# Designing a minibinder against Dietzia RNA-binding protein S4

Target (RNA-binding protein S4 from Dietzia, possibly a single domain): MDDVECDLSSKLTLGQFLKLASLLDSGAEAKDAVASGAVTVNGDVNERRGRGLVDGDVVAYGARAARVVARDGQGRDQ

Starting binder (86 residues): PESRALREVLREFRRLMRAAGVPYGESILRWLARAARKAVELERAGRSIDRIERRQVRGIMNILGVSEAEARRKFRRLVEAERRSQ

Backbone model:
Amino acid sequence: MDDVECDLSSKLTLGQFLKLASLLDSGAEAKDAVASGAVTVNGDVNERRGRGLVDGDVVAYGARAARVVARDGQGRDQ
Amino acid sequence: PESRALREVLREFRRLMRAAGVPYGESILRWLARAARKAVELERAGRSIDRIERRQVRGIMNILGVSEAEARRKFRRLVEAERRSQ
């Protein structure tokens, strides 16, 4: 599982993260992947591509997984 | 309670997901069971299940890395097991 540094100064959605973390190949795939029940957030299947993510969230798509890590370390070292 | 047939199909999915290294398999199993129940409800209402089947077949392919034909067979077994449990 890879830690993926993200800019969390604005809302980061599940759909954006799936592409950013290279968990899928395209944005069009994100809609279908989420709708099929193949994507989990913190162990729960998530039906909403627009769900906001926060530091420490773990997103999995099939056997692939990545963790959201706040840029600048604010959420981890404070 | 789940029927024996439904439990056997779900147990097979669990083993396959574990072998493929899929995390959170129990949450995905609950999702698949709900999709199968929805499919049975649509059938009983005289409605097509094509959309829900296509969606879940794609999901199974992505989760397990199996062919479309194999994923469709697995989903149809799950729907049949759910139908028998009702």

The site spans a target helix carrying Asp32 and Ser36, a loop-rich stretch from Gly37 to Glu47, and a hairpin from Ala60 to Ala65. The binder meets it with its second and third helices and the loop preceding helix 2. All structures and outcomes here are computed, not measured. Below, residues belong to the binder unless assigned to the target.

## Candidate 1

Pro23Ile + Tyr24Asp + Gln56Lys alters the starting design. In the loop, Pro23 touches target Ala63, and Tyr24 lies against target Thr40, Gly43 and Ala60; Gln56 in helix 3 grazes the target helix. The predicted grip tightens greatly, and all three replacements carry forward.

Ile23 reaches target Ala60, Ala63, Arg64 and Ala65 and forms a backbone-to-backbone hydrogen bond with target Gly62. Asp24 hydrogen-bonds to target Thr40, while Lys56 stays peripheral. A better-anchored loop probably helps, though individual contributions are unresolved.

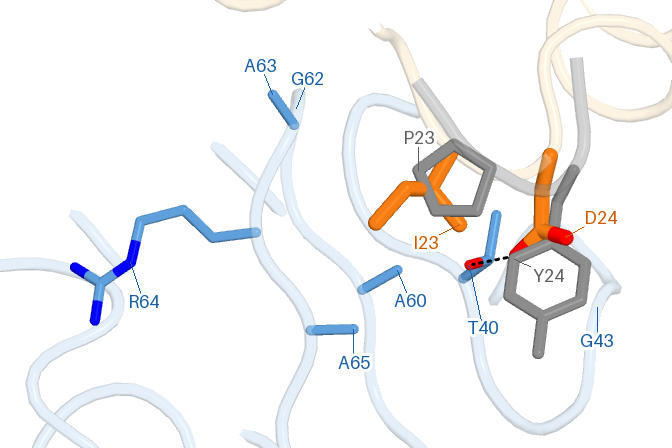
Tyr24Asp and Pro23Ile, with old side chains gray, new ones orange, and target residues including Thr40 and Ala63 blue. In every panel, a dashed line is a polar contact in that particular model; the description keeps to bonds found in a majority of the models.

## Candidate 2

In Gly59Ile + Ile63Ala + Arg77Glu, helix 3 residues Gly59 and Ile63 originally skim target Ser36 and rest on target Ala38, respectively; Arg77 in helix 4 has no lasting contact. Against the best design so far, the prediction is far worse.

No reliable binding arrangement emerges. Crowding at 59 or lost packing at 63 could be responsible.

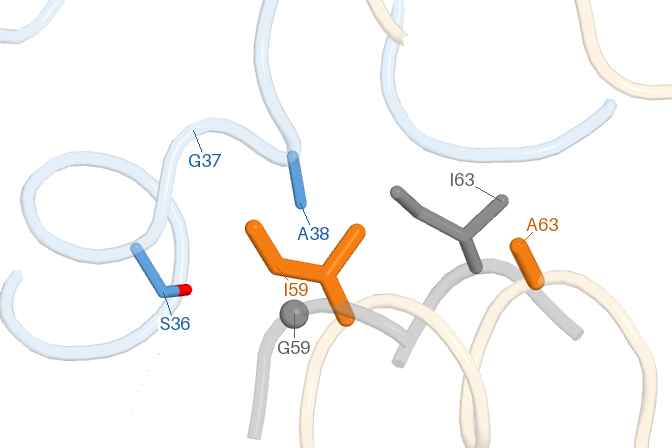
Gly59Ile and Ile63Ala beside target Ser36, Gly37 and Ala38.

## Candidate 3

Gly21Lys + Ile63Val changes a loop glycine at the edge of the target hairpin and the isoleucine on target Ala38. The modelled complex is likely tighter, and both replacements are kept.

Lys21 remains marginal, and Val63 still meets target Ala38. The smaller valine may fit more comfortably, but the contacts do not explain the gain.

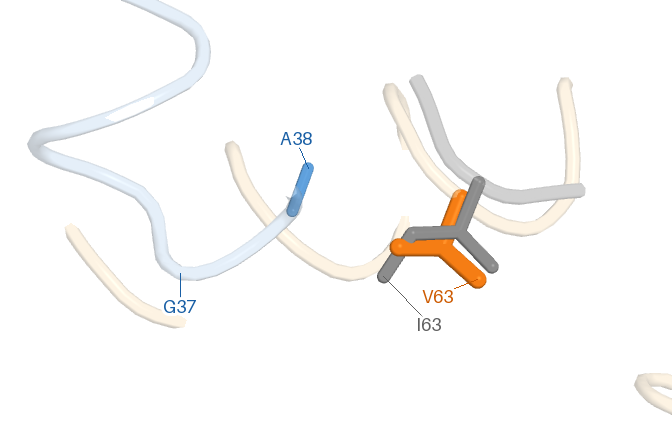
Ile63Val beside target Gly37 and Ala38.

## Candidate 4

Asp24Gln replaces the loop aspartate that hydrogen-bonds to target Thr40 and touches target Gly43. The interface is predicted to be much less stable.

Gln24 touches both residues without the hydrogen bond, and Ile28 loses contact with target Thr40. A short carboxylate seems better placed to accept a bond from the threonine hydroxyl than a longer amide.

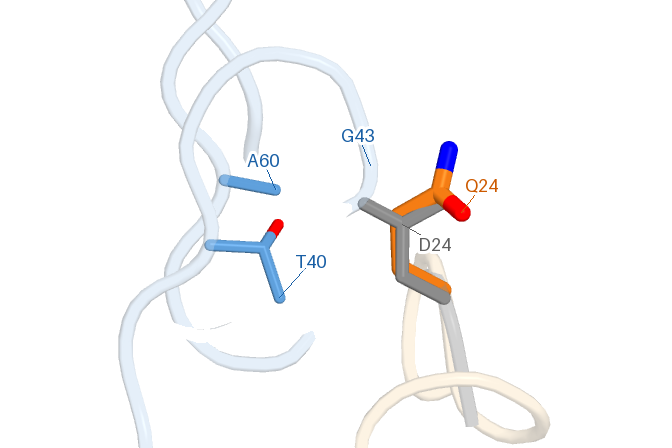
Asp24Gln with target Thr40, Gly43 and Ala60.

## Candidate 5

Asp24His + Asn62Phe changes the same aspartate and a helix 3 asparagine hydrogen-bonded to target Asp32 and Ser36. The computed grip loosens sharply.

His24 keeps a hydrogen bond to target Thr40. Phe62 spreads over target Asp32, Ala33, Ser36, Ala38 and Tyr61 but cannot make the asparagine's bonds. Covering polar groups without satisfying them may be costly, although histidine could share the blame.

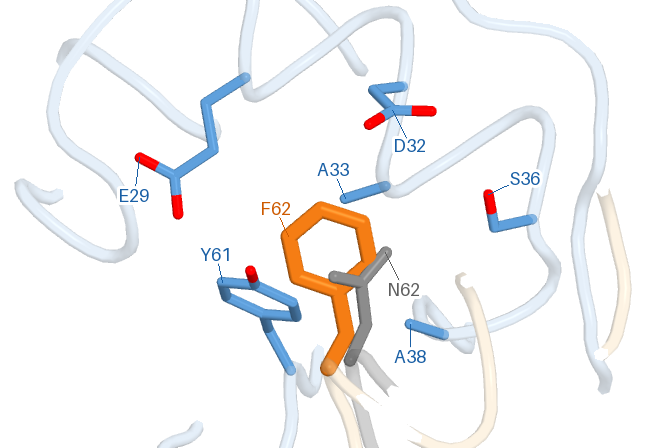
Asn62Phe among target residues including Asp32, Ser36 and Tyr61.

## Candidate 6

Arg58Val replaces a helix 3 arginine that forms a salt bridge with target Asp32 and leans on target Ser36. Predicted binding is worse than for the best design so far.

Val58 retains only the contact with target Ser36. Losing the charge pair is the likely cause.

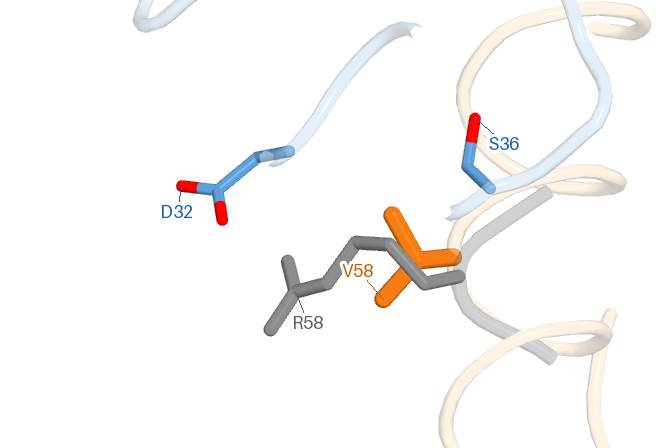
Arg58Val with target Asp32 and Ser36.

## Candidate 7

Lys21His changes a loop residue that only brushes target Gly62 and Ala63. The complex is expected to be about as tight as before, and Lys21 stays.

His21 is equally peripheral, which probably explains the tolerance, even though Ile28 loses contact with target Thr40.

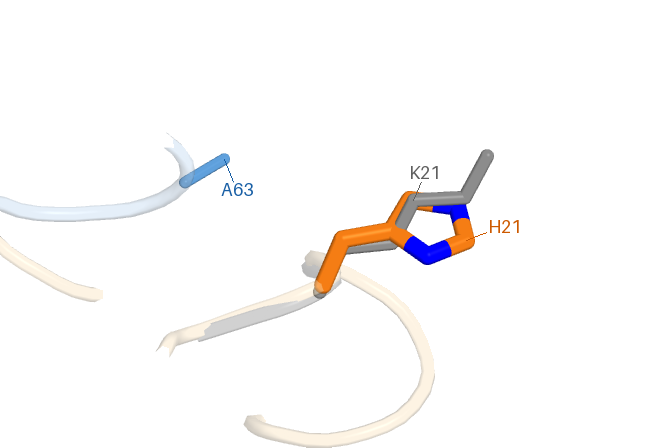
Lys21His near target Ala63.

## Candidate 8

Asp24Thr + Ile28Ser + Arg55Ala changes both the aspartate bonded to target Thr40 and the helix 2 isoleucine against it; Arg55 in helix 3 scarcely reaches target Ala35 and Ser36. The modelled interface is far less stable.

The binder cannot be placed with confidence. Disturbing polar and nonpolar contacts with one threonine together is a possible cause.

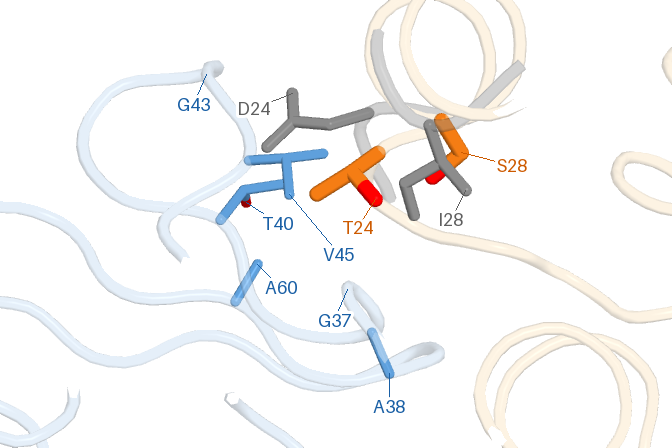
Asp24Thr and Ile28Ser, overlaid on the earlier design's pose, near target Thr40 and Gly43.

## Candidate 9

Lys21Arg + Gly59Ala + Val63Ile changes the peripheral lysine, the glycine near target Ser36 and the valine on target Ala38. The predicted grip loosens.

Arg21 remains marginal, Ala59 presses on target Ser36, and Ile63 still meets target Ala38. Helix 3 may have little room for added bulk here, though no replacement is isolated.

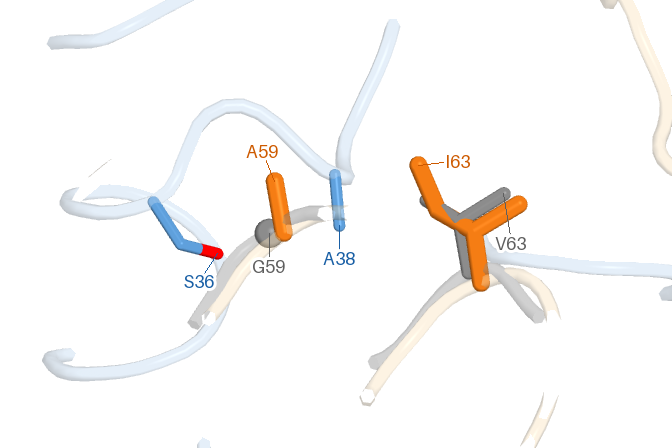
Val63Ile and Gly59Ala with target Ser36 and Ala38.

## Candidate 10

Trp31His replaces a helix 2 tryptophan that covers target Ser36, Gly37, Val45 and Glu47, hydrogen-bonding to the last. The prediction improves on the best design so far, and His31 carries forward.

Histidine keeps the contacts with target Val45 and Glu47, including the hydrogen bond, and Lys56 gains a salt bridge to that glutamate. The smaller ring plausibly lets the lysine approach.

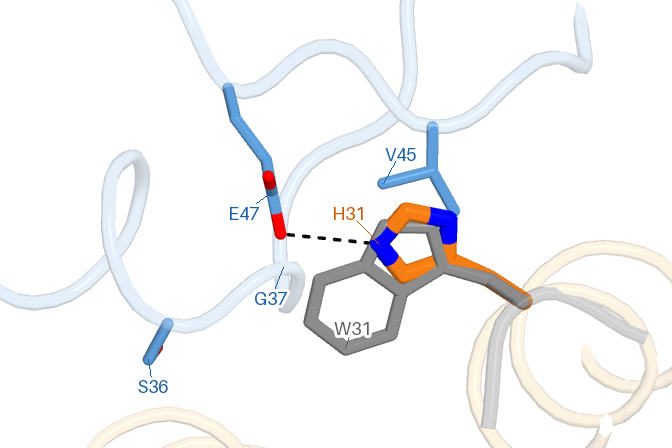
Trp31His with target Ser36, Gly37, Val45 and Glu47.

## Candidate 11

Ser27Leu + Arg58Ile changes a helix 2 serine hydrogen-bonded to the backbone of target Gly43 and the arginine paired with target Asp32. The computed complex is likely much looser.

Leu27 touches target Gly43, Asp44 and Val45, and Ile58 touches target Asp32 and Ser36, while Val63 leaves target Ala38. Nonpolar contact apparently cannot compensate for the lost hydrogen bond and salt bridge.

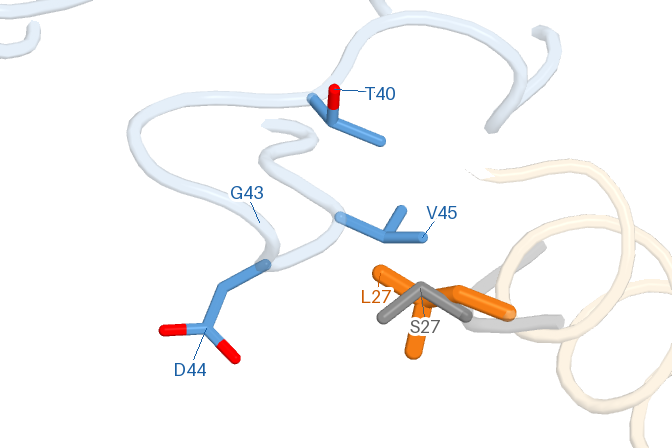
Ser27Leu with target Thr40, Gly43, Asp44 and Val45.

## Candidate 12

Arg58Tyr + Gly59Arg changes the arginine bridging to target Asp32 and the glycine skimming target Ser36 and Ala38. The interface is expected to be far less stable.

Tyr58 touches target Asp32 without a charge to offer. Arg59 lies along target Ser36 to Ala38, bonding to the serine's backbone. A neighbouring arginine thus seems no substitute for the salt bridge and may add crowding.

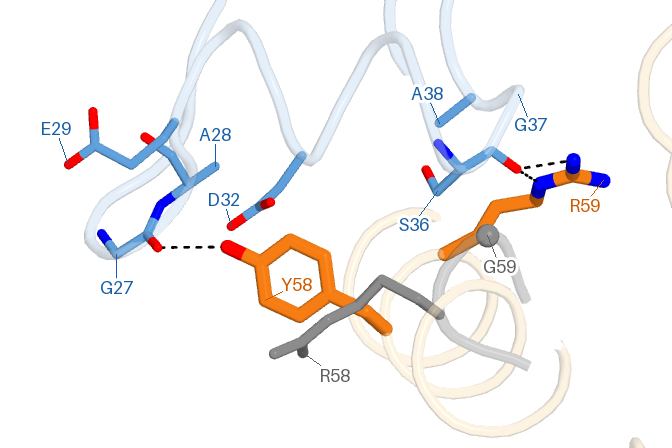
Gly59Arg and Arg58Tyr near target Asp32, Ser36 and Ala38.

## Candidate 13

Ile23Pro + Arg55Leu changes the isoleucine spanning the target hairpin and an arginine grazing the target helix. The modelled grip weakens greatly.

Leu55 rests on target Ala35, but Pro23 touches only target Ala63, and the backbone bond to target Gly62 disappears. Proline has less reach and no backbone NH, making it the likelier culprit, consistent with candidate 1.

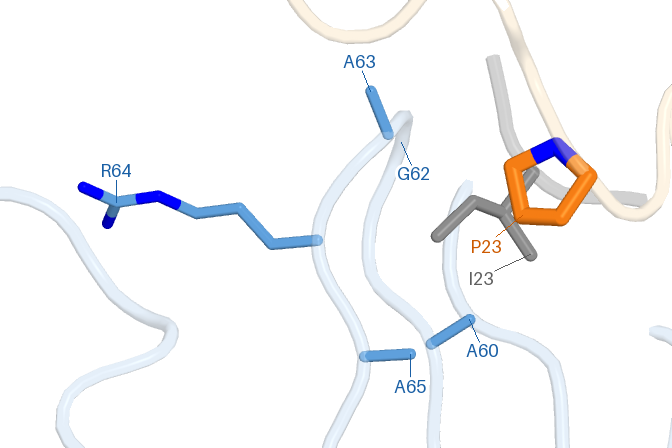
Ile23Pro with target Ala60 and Gly62 to Ala65.

## Candidate 14

Asp24Thr + Ser27Leu + Arg58Asn replaces the polar partners of target Thr40, Gly43 and Asp32, respectively. Predicted binding falls far below that of the best design so far.

The binder's placement is uncertain, so new contacts cannot be assigned. Changing these anchors together probably leaves too little to hold it.

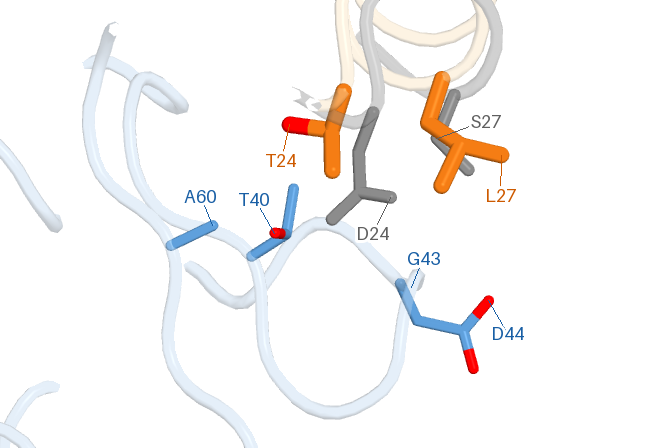
Asp24Thr and Ser27Leu near target Thr40, Gly43 and Asp44.

## Candidate 15

Ile28Asn replaces the helix 2 isoleucine resting against target Thr40. The complex is predicted to be looser.

Asn28 only brushes target Gly37, Ala38, Thr40 and Val45. This patch of mostly small, methyl-bearing residues appears to prefer a hydrophobic side chain to an amide.

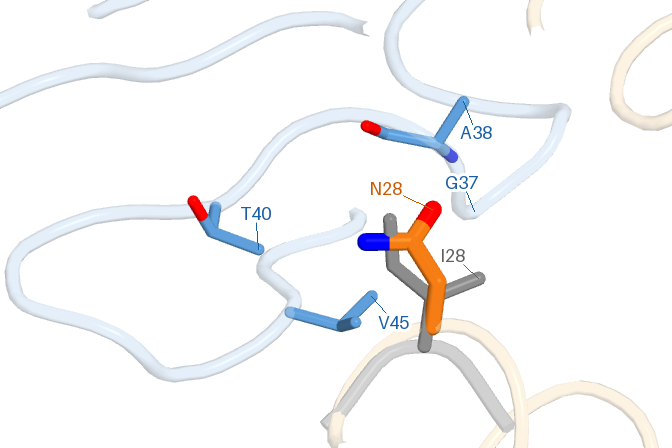
Ile28Asn with target Gly37, Ala38, Thr40 and Val45.

## Candidate 16

Val22Leu + Ser27Tyr changes a loop valine just reaching target Gly62 and the serine bonded to target Gly43. The computed interface is plausibly less stable.

Leu22 settles against target Gly62. Tyr27 touches target Gly43 without the hydrogen bond, and Asp24 loses contact with that glycine. Tyrosine's hydroxyl probably sits too far out to replace serine's.

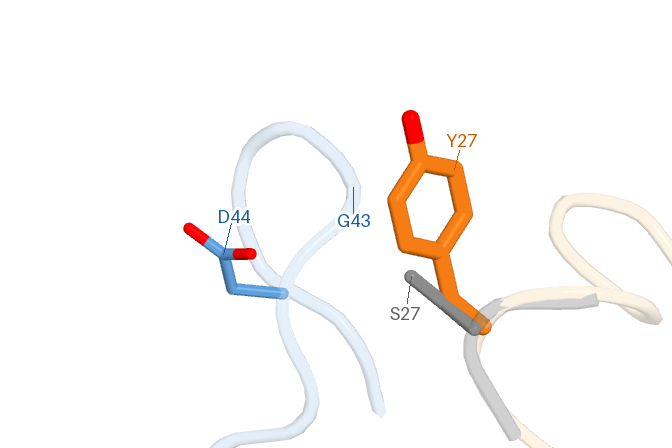
Ser27Tyr with target Gly43 and Asp44.

## Candidate 17

Asp24Tyr + His31Trp + Arg58Pro replaces polar partners of target Thr40, Glu47 and Asp32, respectively. The predicted grip is much looser.

Tyr24 and Trp31 touch more of the target, but the hydrogen bond to target Thr40 and the salt bridges from positions 56 and 58 vanish. These losses probably outweigh the added contact, and proline may also distort helix 3.

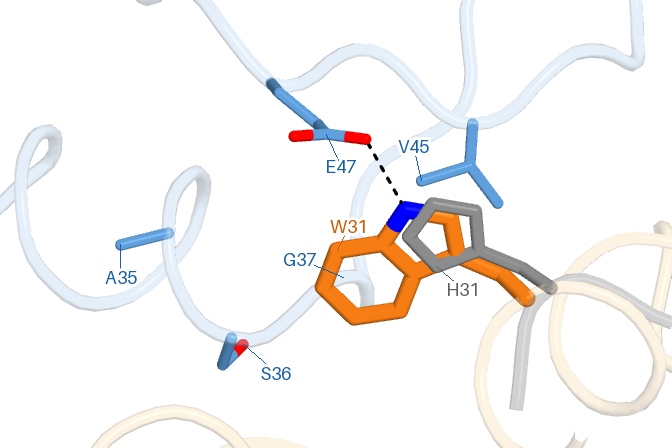
His31Trp near target Ser36, Gly37, Val45 and Glu47.

## The resulting design and what the target favors

The best design overall is candidate 10, carrying Gly21Lys + Pro23Ile + Tyr24Asp + Trp31His + Gln56Lys + Ile63Val. It is predicted to bind far better than the start, with a confidently modelled interface.

Final binder: PESRALREVLREFRRLMRAAKVIDGESILRHLARAARKAVELERAGRSIDRIERRKVRGIMNVLGVSEAEARRKFRRLVEAERRSQ

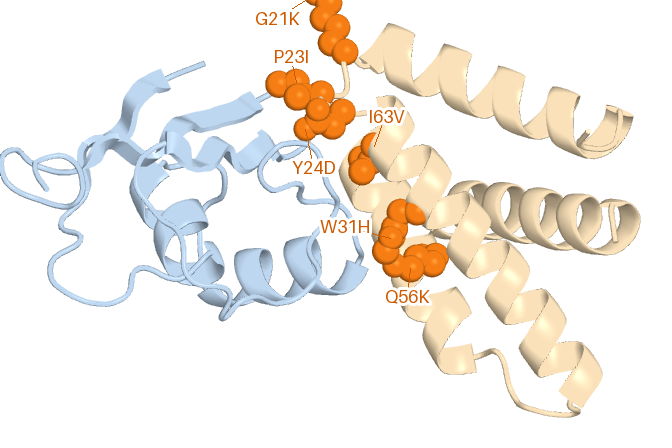
The final complex, with the target pale blue, the binder pale orange and side chains that differ from the start as orange spheres.

The predictions favor well-placed polar bonds supported by compact hydrophobic contacts. In the loop, that means isoleucine at 23 across the target hairpin and a short acceptor, aspartate, at 24 for target Thr40. Helix 2 does best with a small hydroxyl at 27 for the backbone of target Gly43, a hydrophobic residue at 28, and histidine at 31, sharing target Glu47 with Lys56. On helix 3, the predictions favor arginine at 58 and asparagine at 62 facing target Asp32 and Ser36 and, more tentatively, glycine at 59 and valine at 63.

They disfavor proline at 23 or 58, bulk at 27 or 59, and trading a hydrogen bond or salt bridge for broader nonpolar contact. Single replacements support the preferences at 24, 28, 31 and 58; the rest are inferred from combinations.